# A nanobody against a phage tail assembly chaperone

The target is phage tail assembly chaperone protein E (also called 41 or 14), or possibly one domain of it.

Target sequence: MFKINQAPTFTRDVSIQIPDGEGFTEAELKTTFRAMPISEADGFDLSTGSGTLDFLKAVVVSFDNLVDDDDNPVPSTPEQISQELDKAYIRLGLVSGYFKGLHKGTLGN

Starting nanobody: QVQLVESGGGLVQAGGSLRLSCAASGFKFKILAMAWYRQAPGKEREWVAAIILVRDSTKYADSVKGRFTISRDNAKNTVYLQMNSLKPEDTAVYYCYVLSVDEYWGQGTQVTVSA

Predicted complex (target, then binder):
Amino acid sequence: MFKINQAPTFTRDVSIQIPDGEGFTEAELKTTFRAMPISEADGFDLSTGSGTLDFLKAVVVSFDNLVDDDDNPVPSTPEQISQELDKAYIRLGLVSGYFKGLHKGTLGN
Amino acid sequence: QVQLVESGGGLVQAGGSLRLSCAASGFKFKILAMAWYRQAPGKEREWVAAIILVRDSTKYADSVKGRFTISRDNAKNTVYLQMNSLKPEDTAVYYCYVLSVDEYWGQGTQVTVSA
Repeated sequence: MFKINQAPTFTRDVSIQIPDGEGFTEAELKTTFRAMPISEADGFDLSTGSGTLDFLKAVVVSFDNLVDDDDNPVPSTPEQISQELDKAYIRLGLVSGYFKGLHKGTLGN
Repeated sequence: QVQLVESGGGLVQAGGSLRLSCAASGFKFKILAMAWYRQAPGKEREWVAAIILVRDSTKYADSVKGRFTISRDNAKNTVYLQMNSLKPEDTAVYYCYVLSVDEYWGQGTQVTVSA
């Protein structure tokens, strides 16, 4: 039995380039995404900042490894997700990670 | 410091061709997309073509499909716009655009297509 109205998700360890002085440091942000149909994804203008933000709002379900300065877990509430998506360097990594996982899977495409 | 340097503009007769180049330098962060926009006198800036690097895809405005080709040098952060079968309505200042951690614009290069 195959349900035609599935809303599948997938999880990736997304590499984020965090601005740090003269360059950046890298950290992993474990992110669960909604698997968006290609026809729906084509409706977003991924060549612009606003289009990438709109796309990410549609596909980000949760951040699974958030901690505060004391390494205490931080819940992935809608408000917390919105706060992270307000950061351009987070959006840069998330868009790349969404598609990179699929393209790296070209070995298993 | 991020720099976008356009070149290749000029005066050409209708039916002619031009190739625009945009050399992108100083980017420390990933580049998600590169694009060309244009602005004719008295008009709003309009999108022309884009390369979406994260999807390895290209897109074109309807007015230029089949005539213009956007491409990228795989060894450089340089984007090109090959413009064929030019029309007077293609006359505009053409701007290079790059999406990275921020949005970056070039200074523009003038393209003038005479009748």

The site combines a largely hydrophobic helix face (Ala88 to His103), a strand patch (Gln17, Pro19, Phe24) and the stretch from Asp42 to Thr52. Numbering is sequential along each chain, with no antibody scheme.

All structures and binding changes here are computed predictions, not observations. Each design makes replacements in the nanobody and is compared with the parent sequence, the best one so far.

## Around the target's Asp42 and Gln17

The binder's Arg55 forms a salt bridge with the target's Asp42 and lies against Leu46 and Phe99, while its Tyr97 hydrogen-bonds to the target's Ser47 backbone. What is the binding outcome of glutamate in place of Arg55 and phenylalanine in place of Tyr97?

A large predicted reduction, with no reliable binding arrangement. Glutamate may repel Asp42, and phenylalanine lacks tyrosine's hydrogen-bonding hydroxyl.

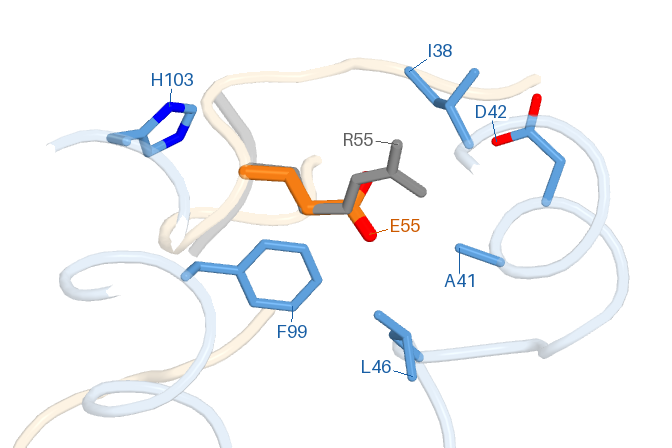
Glutamate in place of Arg55 near the target's Asp42 and Phe99, with the old side chain gray, the new one orange and target residues blue. These views use one predicted model apiece and draw its polar contacts as dashes; only those that persist from model to model count as bonds in the text.

The binder's Lys30 and Leu32 touch the target's Leu92; Lys30 also bonds through its backbone to Gln17, and Leu32 touches Val95. Do isoleucine in place of Lys30 and glutamine in place of Leu32 weaken or strengthen association?

They are predicted to strengthen it, and this becomes the parent sequence. Ile30 keeps the old contacts and adds packing against Gln17. Gln32 still touches Val95 and hydrogen-bonds to the target's Thr52 and Leu46 backbone. Its amide probably suits this border between polar and hydrophobic surfaces, though either replacement could contribute.

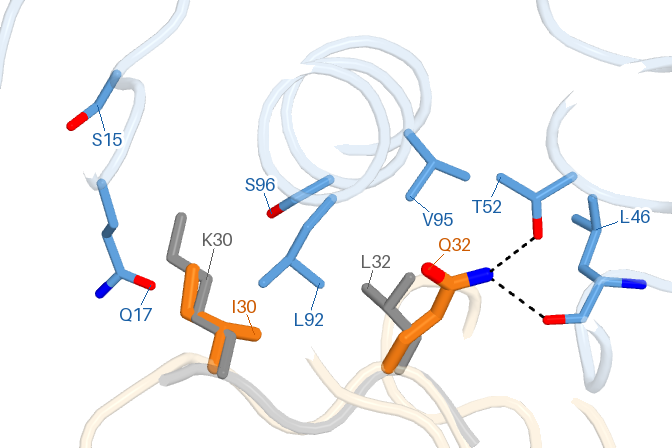
Isoleucine in place of Lys30 and glutamine in place of Leu32, with the target's Gln17, Leu46, Thr52 and Leu92.

The binder's Arg55 still pairs with the target's Asp42, and its Leu99 rests on Ser47 and Thr48. Do glutamate in place of Arg55 and glycine in place of Leu99 make a weaker binder?

Yes, far weaker in the prediction, and the complex is poorly defined. Charge repulsion may combine with the loss of leucine's packing.

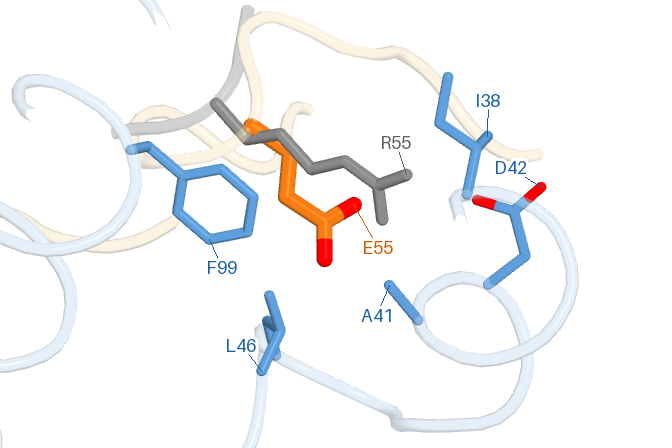
Glutamate in place of Arg55, overlaid on the parent's pose, near the target's Asp42 and Phe99.

The binder's Glu103 only grazes the target's Thr48 and Gly49. How does tyrosine in its place, with leucine in place of the salt-bridging Arg55, affect complex formation?

Complex formation is predicted to be strongly disfavored, with no dependable pose. Leucine cannot pair with Asp42, but the two replacements' effects cannot be separated.

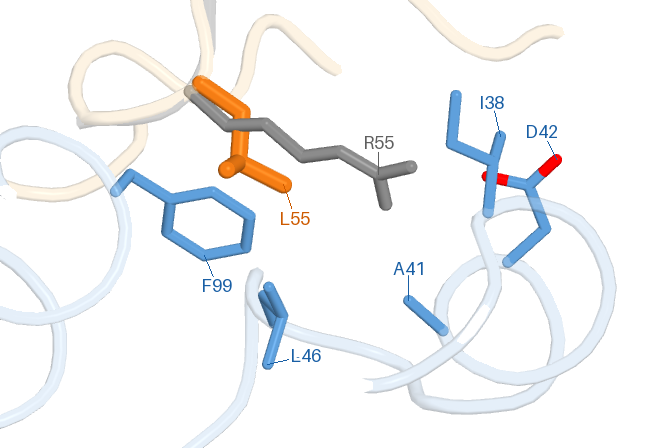
Leucine in place of Arg55, overlaid on the parent's pose, near the target's Asp42 and Phe99.

## The helix face and neighboring loops

The binder's Ile30 contacts the target's Gln17 and Leu92, and its Ser100 brushes Leu92. What is the outcome of methionine in place of Ile30 and phenylalanine in place of Ser100?

A large reduction in predicted binding, leaving the nanobody's placement uncertain. A ring may be too bulky for serine's spot.

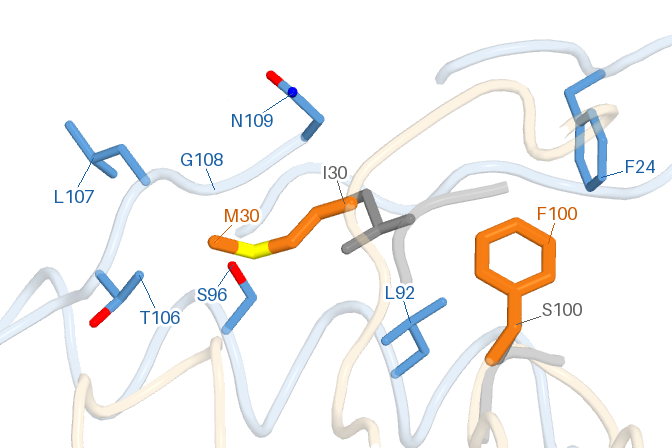
Methionine in place of Ile30 and phenylalanine in place of Ser100, with the target's Phe24, Leu92 and Ser96.

The binder's Gln32 bonds to the target's Leu46 and Thr52, and its Val54 lies on Val95 and Ser96. Do phenylalanine in place of Gln32 and methionine in place of Val54 weaken or strengthen association?

They are predicted to weaken it greatly, and no convincing complex emerges. Phenylalanine cannot make glutamine's hydrogen bonds, and both larger side chains may crowd the helix.

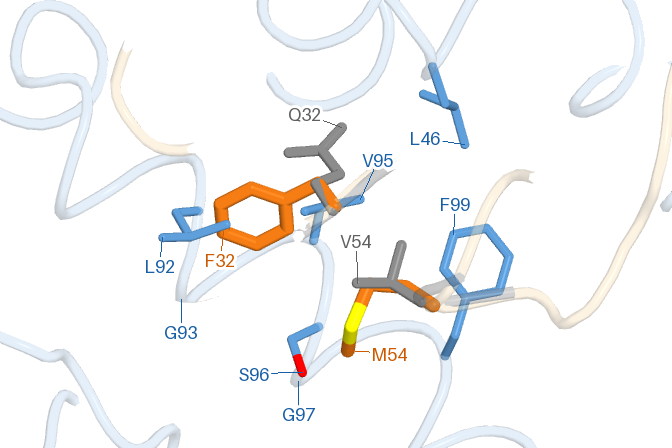
Phenylalanine in place of Gln32 and methionine in place of Val54, overlaid on the parent's pose, with the target's Leu46, Val95 and Phe99.

The binder's Ala50 skims the target's Ser47, whose backbone bonds to the binder's Tyr97. Do asparagine in place of Ala50 and serine in place of Tyr97 make a weaker binder?

Yes, much weaker as modelled, without a trustworthy pose. Serine has a hydroxyl but probably lacks the reach of tyrosine.

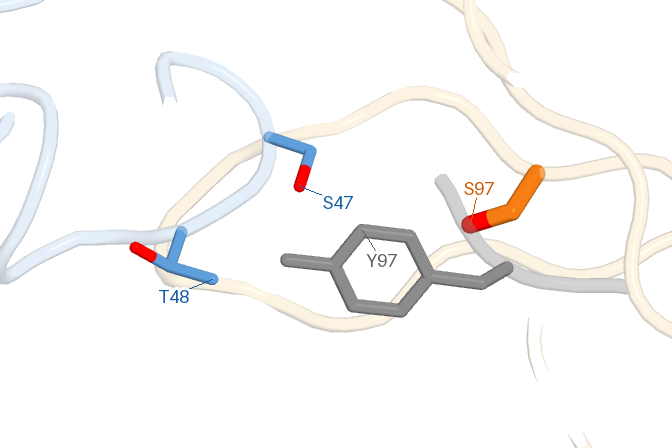
Serine in place of Tyr97, with the target's Ser47 and Thr48.

The binder's Lys28 bonds to the target's Glu22 backbone, and its Arg55 pairs with Asp42. How does aspartate in place of both affect complex formation?

It is predicted to be strongly disfavored. Both aspartates make only faint contact, and the hydrogen bond and salt bridge disappear. Negative charges probably sit poorly near these acidic target residues.

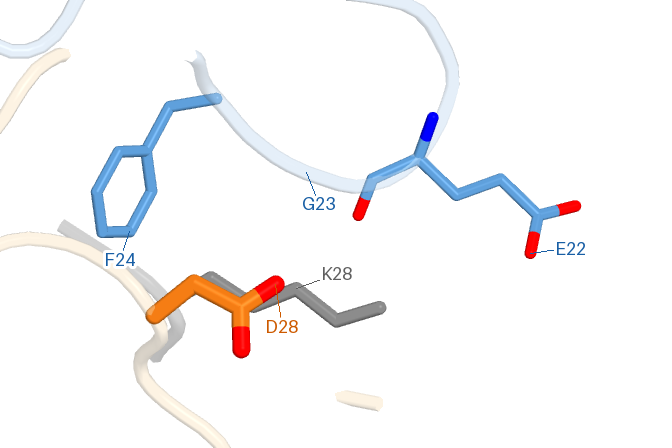
Aspartate in place of Lys28, with the target's Glu22, Gly23 and Phe24.

## CDR3 and its surroundings

The binder's Val101 sits against the target's Ala88 and Tyr89. What is the outcome of leucine in its place?

An improvement in predicted binding, and the replacement joins the parent sequence. Leu101 touches the same residues, so its extra length probably fills this hydrophobic patch better.

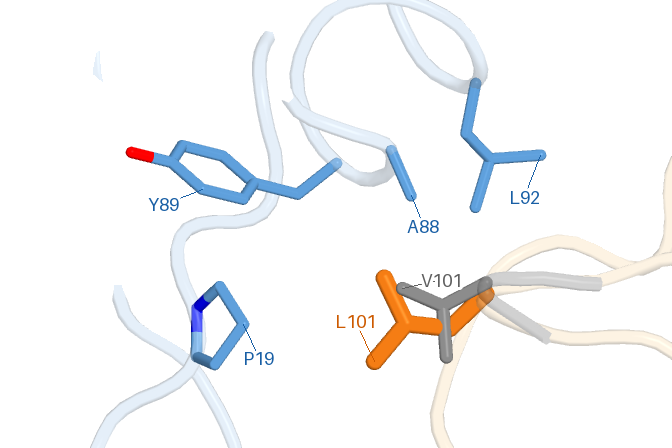
Leucine in place of Val101, with the target's Ala88, Tyr89 and Leu92.

The binder's Arg55 contacts the target's Asp42 and Phe99, and its Leu99 covers Ser47 and Thr48. Do alanine in place of Arg55 and tyrosine in place of Leu99 weaken or strengthen association?

They are predicted to strengthen it, and both enter the parent sequence. Ala55 keeps only the Phe99 contact, so the salt bridge is dispensable here. Tyr99 retains leucine's contacts, extends onto the target's Gly49 and hydrogen-bonds to its backbone. The binder's Tyr97 and Leu101 also gain packing, on Ser47 and Leu92 respectively. Better coverage of the loop may explain the gain, but neither replacement is tested alone.

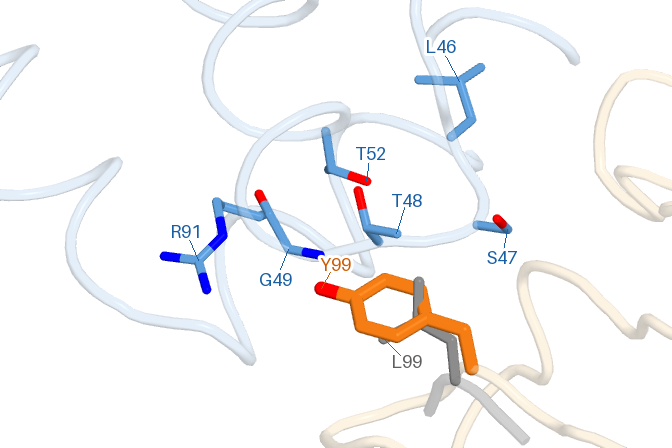
Tyrosine in place of Leu99, with the target's Ser47, Thr48 and Gly49.

The binder's Tyr97 and Tyr99 pack and hydrogen-bond along the target's Ser47 to Gly49. Do isoleucine in place of Tyr97 and threonine in place of Tyr99 make a weaker binder?

Yes, weaker by prediction. Ile97 makes no lasting contact, while Thr99 touches Ser47 and bonds to its backbone. The shorter side chains probably cover too little of the loop.

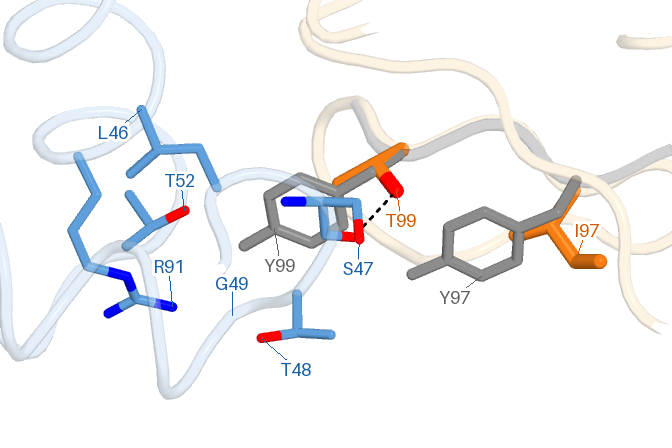
Isoleucine in place of Tyr97 and threonine in place of Tyr99, with the target's Ser47, Thr48 and Gly49.

The binder's Ala55 touches the target's Phe99, and its Ser100 grazes Leu92. How do leucine in place of Ala55 and valine in place of Ser100 affect complex formation?

It is predicted to be strongly disfavored, with no settled arrangement. Branched side chains may fit poorly at either position.

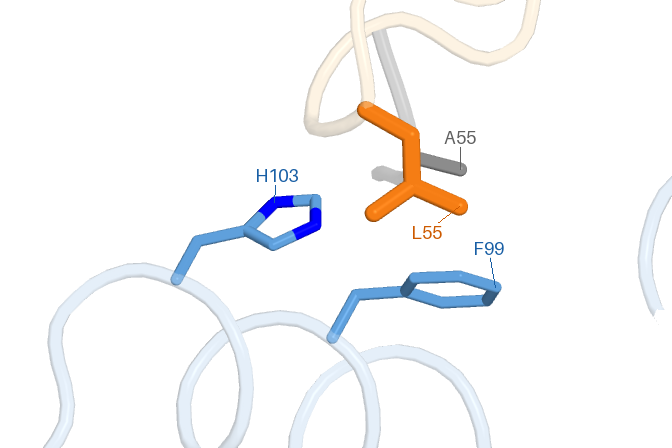
Leucine in place of Ala55, overlaid on the parent's pose, with the target's Phe99 and His103.

## Across the binding loops

The binder's Gln32 bonds to the target's Leu46 and Thr52, and its Lys59 to the backbone of Asp42 and Phe44. What is the outcome of phenylalanine in place of Gln32 and asparagine in place of Lys59?

A large predicted reduction in binding, with no reliable pose. Phenylalanine lacks the amide, and asparagine may be too short to make lysine's bonds.

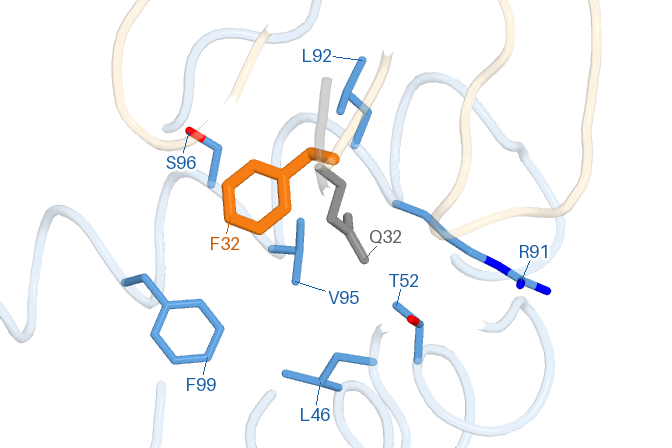
Phenylalanine in place of Gln32, with the target's Leu46, Thr52 and Val95.

The binder's Ser100 has only slight contact with the target's Leu92. Does glycine in its place weaken or strengthen association?

It is predicted to weaken it greatly. The local contact is unchanged, but the binder's Phe29 loses packing on Gln17 and Pro19, and Ile30 on Gln17. Serine may help hold the nanobody's loops in shape.

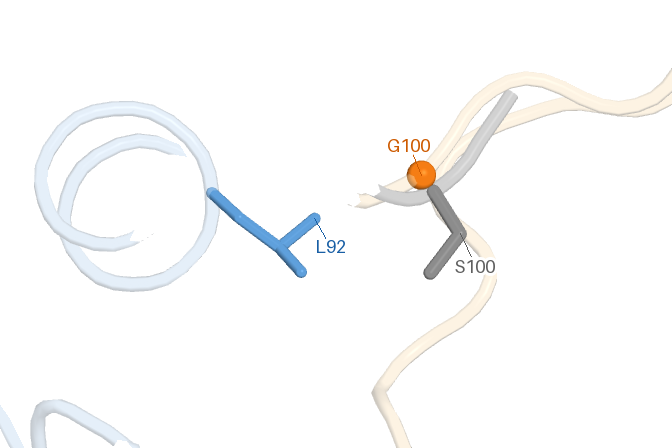
Glycine in place of Ser100, with the target's Leu92.

The binder's Val54 now rests on the target's Ser96, with its Ser100 still near Leu92. Does tyrosine in place of both make a weaker binder?

Yes, far weaker as computed, and the complex is ill defined. The rings may find too little room beside the helix.

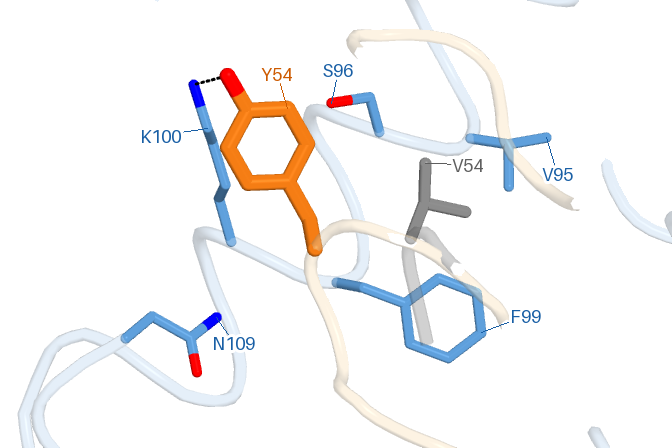
Tyrosine in place of Val54, with the target's Val95, Ser96 and Phe99.

The binder's Gln32 bonds to the target's Leu46 and Thr52, and its Tyr99 to Gly49. How does restoring leucine in place of both affect complex formation?

It is predicted to be strongly disfavored. Leu32 packs against Leu92 and Val95, and Leu99 against Ser47 and Thr48, but the hydrogen bonds vanish. Hydrophobic contact alone apparently cannot compensate.

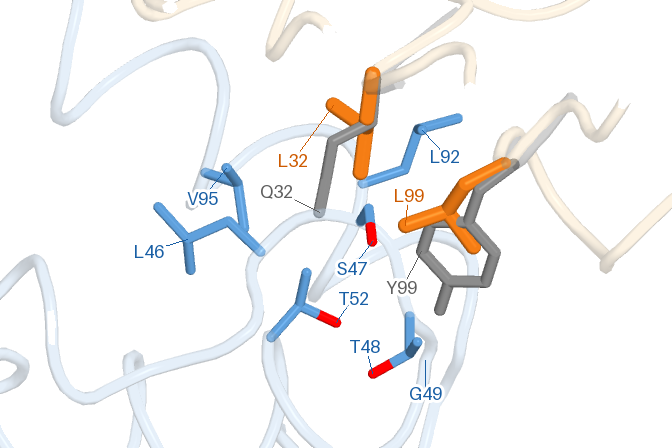
Leucine in place of Gln32 and Tyr99, with the target's Leu46, Gly49, Thr52 and Val95.

The binder's Ser57 brushes the target's Asp42. What is the outcome of leucine in its place?

No meaningful shift in predicted binding, so the parent sequence stays. Leu57 reaches the target's Ile38, a contact perhaps too peripheral to matter.

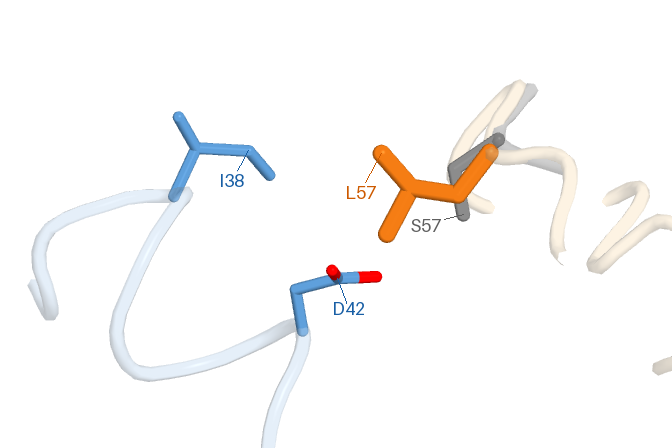
Leucine in place of Ser57, with the target's Ile38 and Asp42.

The binder's Phe29 nestles among the target's Gln17, Pro19, Phe24 and Leu92, and its Ser100 grazes Leu92. Do arginine in place of Phe29 and aspartate in place of Ser100 weaken or strengthen association?

They are predicted to weaken it greatly. Arg29 keeps only Phe24 and Leu92, Asp100 scarcely meets Leu92, and the binder's Ile30 loses its contacts. Charges probably suit this mostly hydrophobic patch poorly.

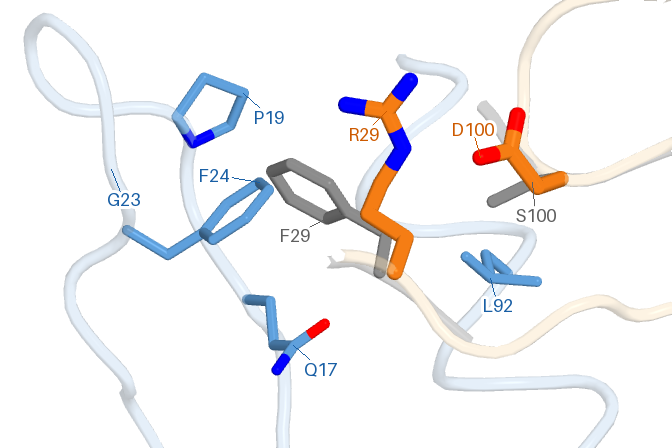
Arginine in place of Phe29 and aspartate in place of Ser100, with the target's Gln17, Pro19, Phe24 and Leu92.

## What the target wants

The best design carries Ile30, Gln32, Ala55, Tyr99 and Leu101. It is predicted to bind far better than the start, with a confidently modelled interface.

Best sequence: QVQLVESGGGLVQAGGSLRLSCAASGFKFIIQAMAWYRQAPGKEREWVAAIILVADSTKYADSVKGRFTISRDNAKNTVYLQMNSLKPEDTAVYYCYVYSLDEYWGQGTQVTVSA

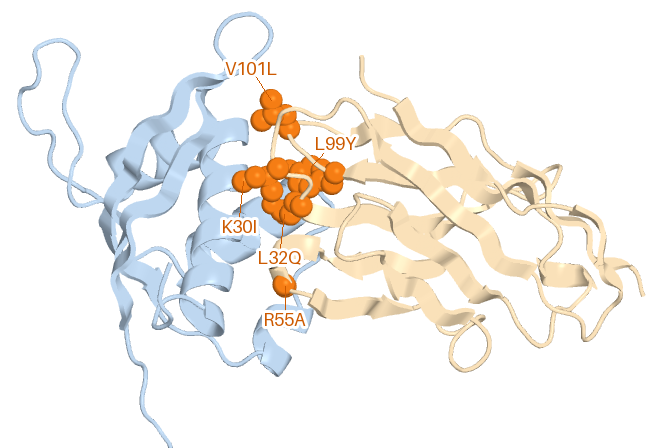
The whole final complex, target pale blue and binder pale orange, with side chains that differ from the start as orange spheres.

The predictions favor hydrophobic side chains around the target's Leu92: the binder's Phe29 and Ile30 toward the strand patch, and Leu101 against Ala88 and Tyr89. Along the target's Asp42 to Thr52, they favor side chains long enough to hydrogen-bond to exposed backbone, namely the binder's Gln32, Lys59, Tyr97 and Tyr99. Compact Val54 and Ala55 fit against the helix, and Ser100 is best kept despite its slight contact.

They argue against acidic residues facing the target's Glu22 or Asp42, extra bulk at binder positions 54 and 100, and trading hydrogen bonds for hydrophobic contact at 32, 97 and 99. Most of this evidence comes from paired replacements, so it is firmest for Leu101 and Ser100, whose positions are each tested alone.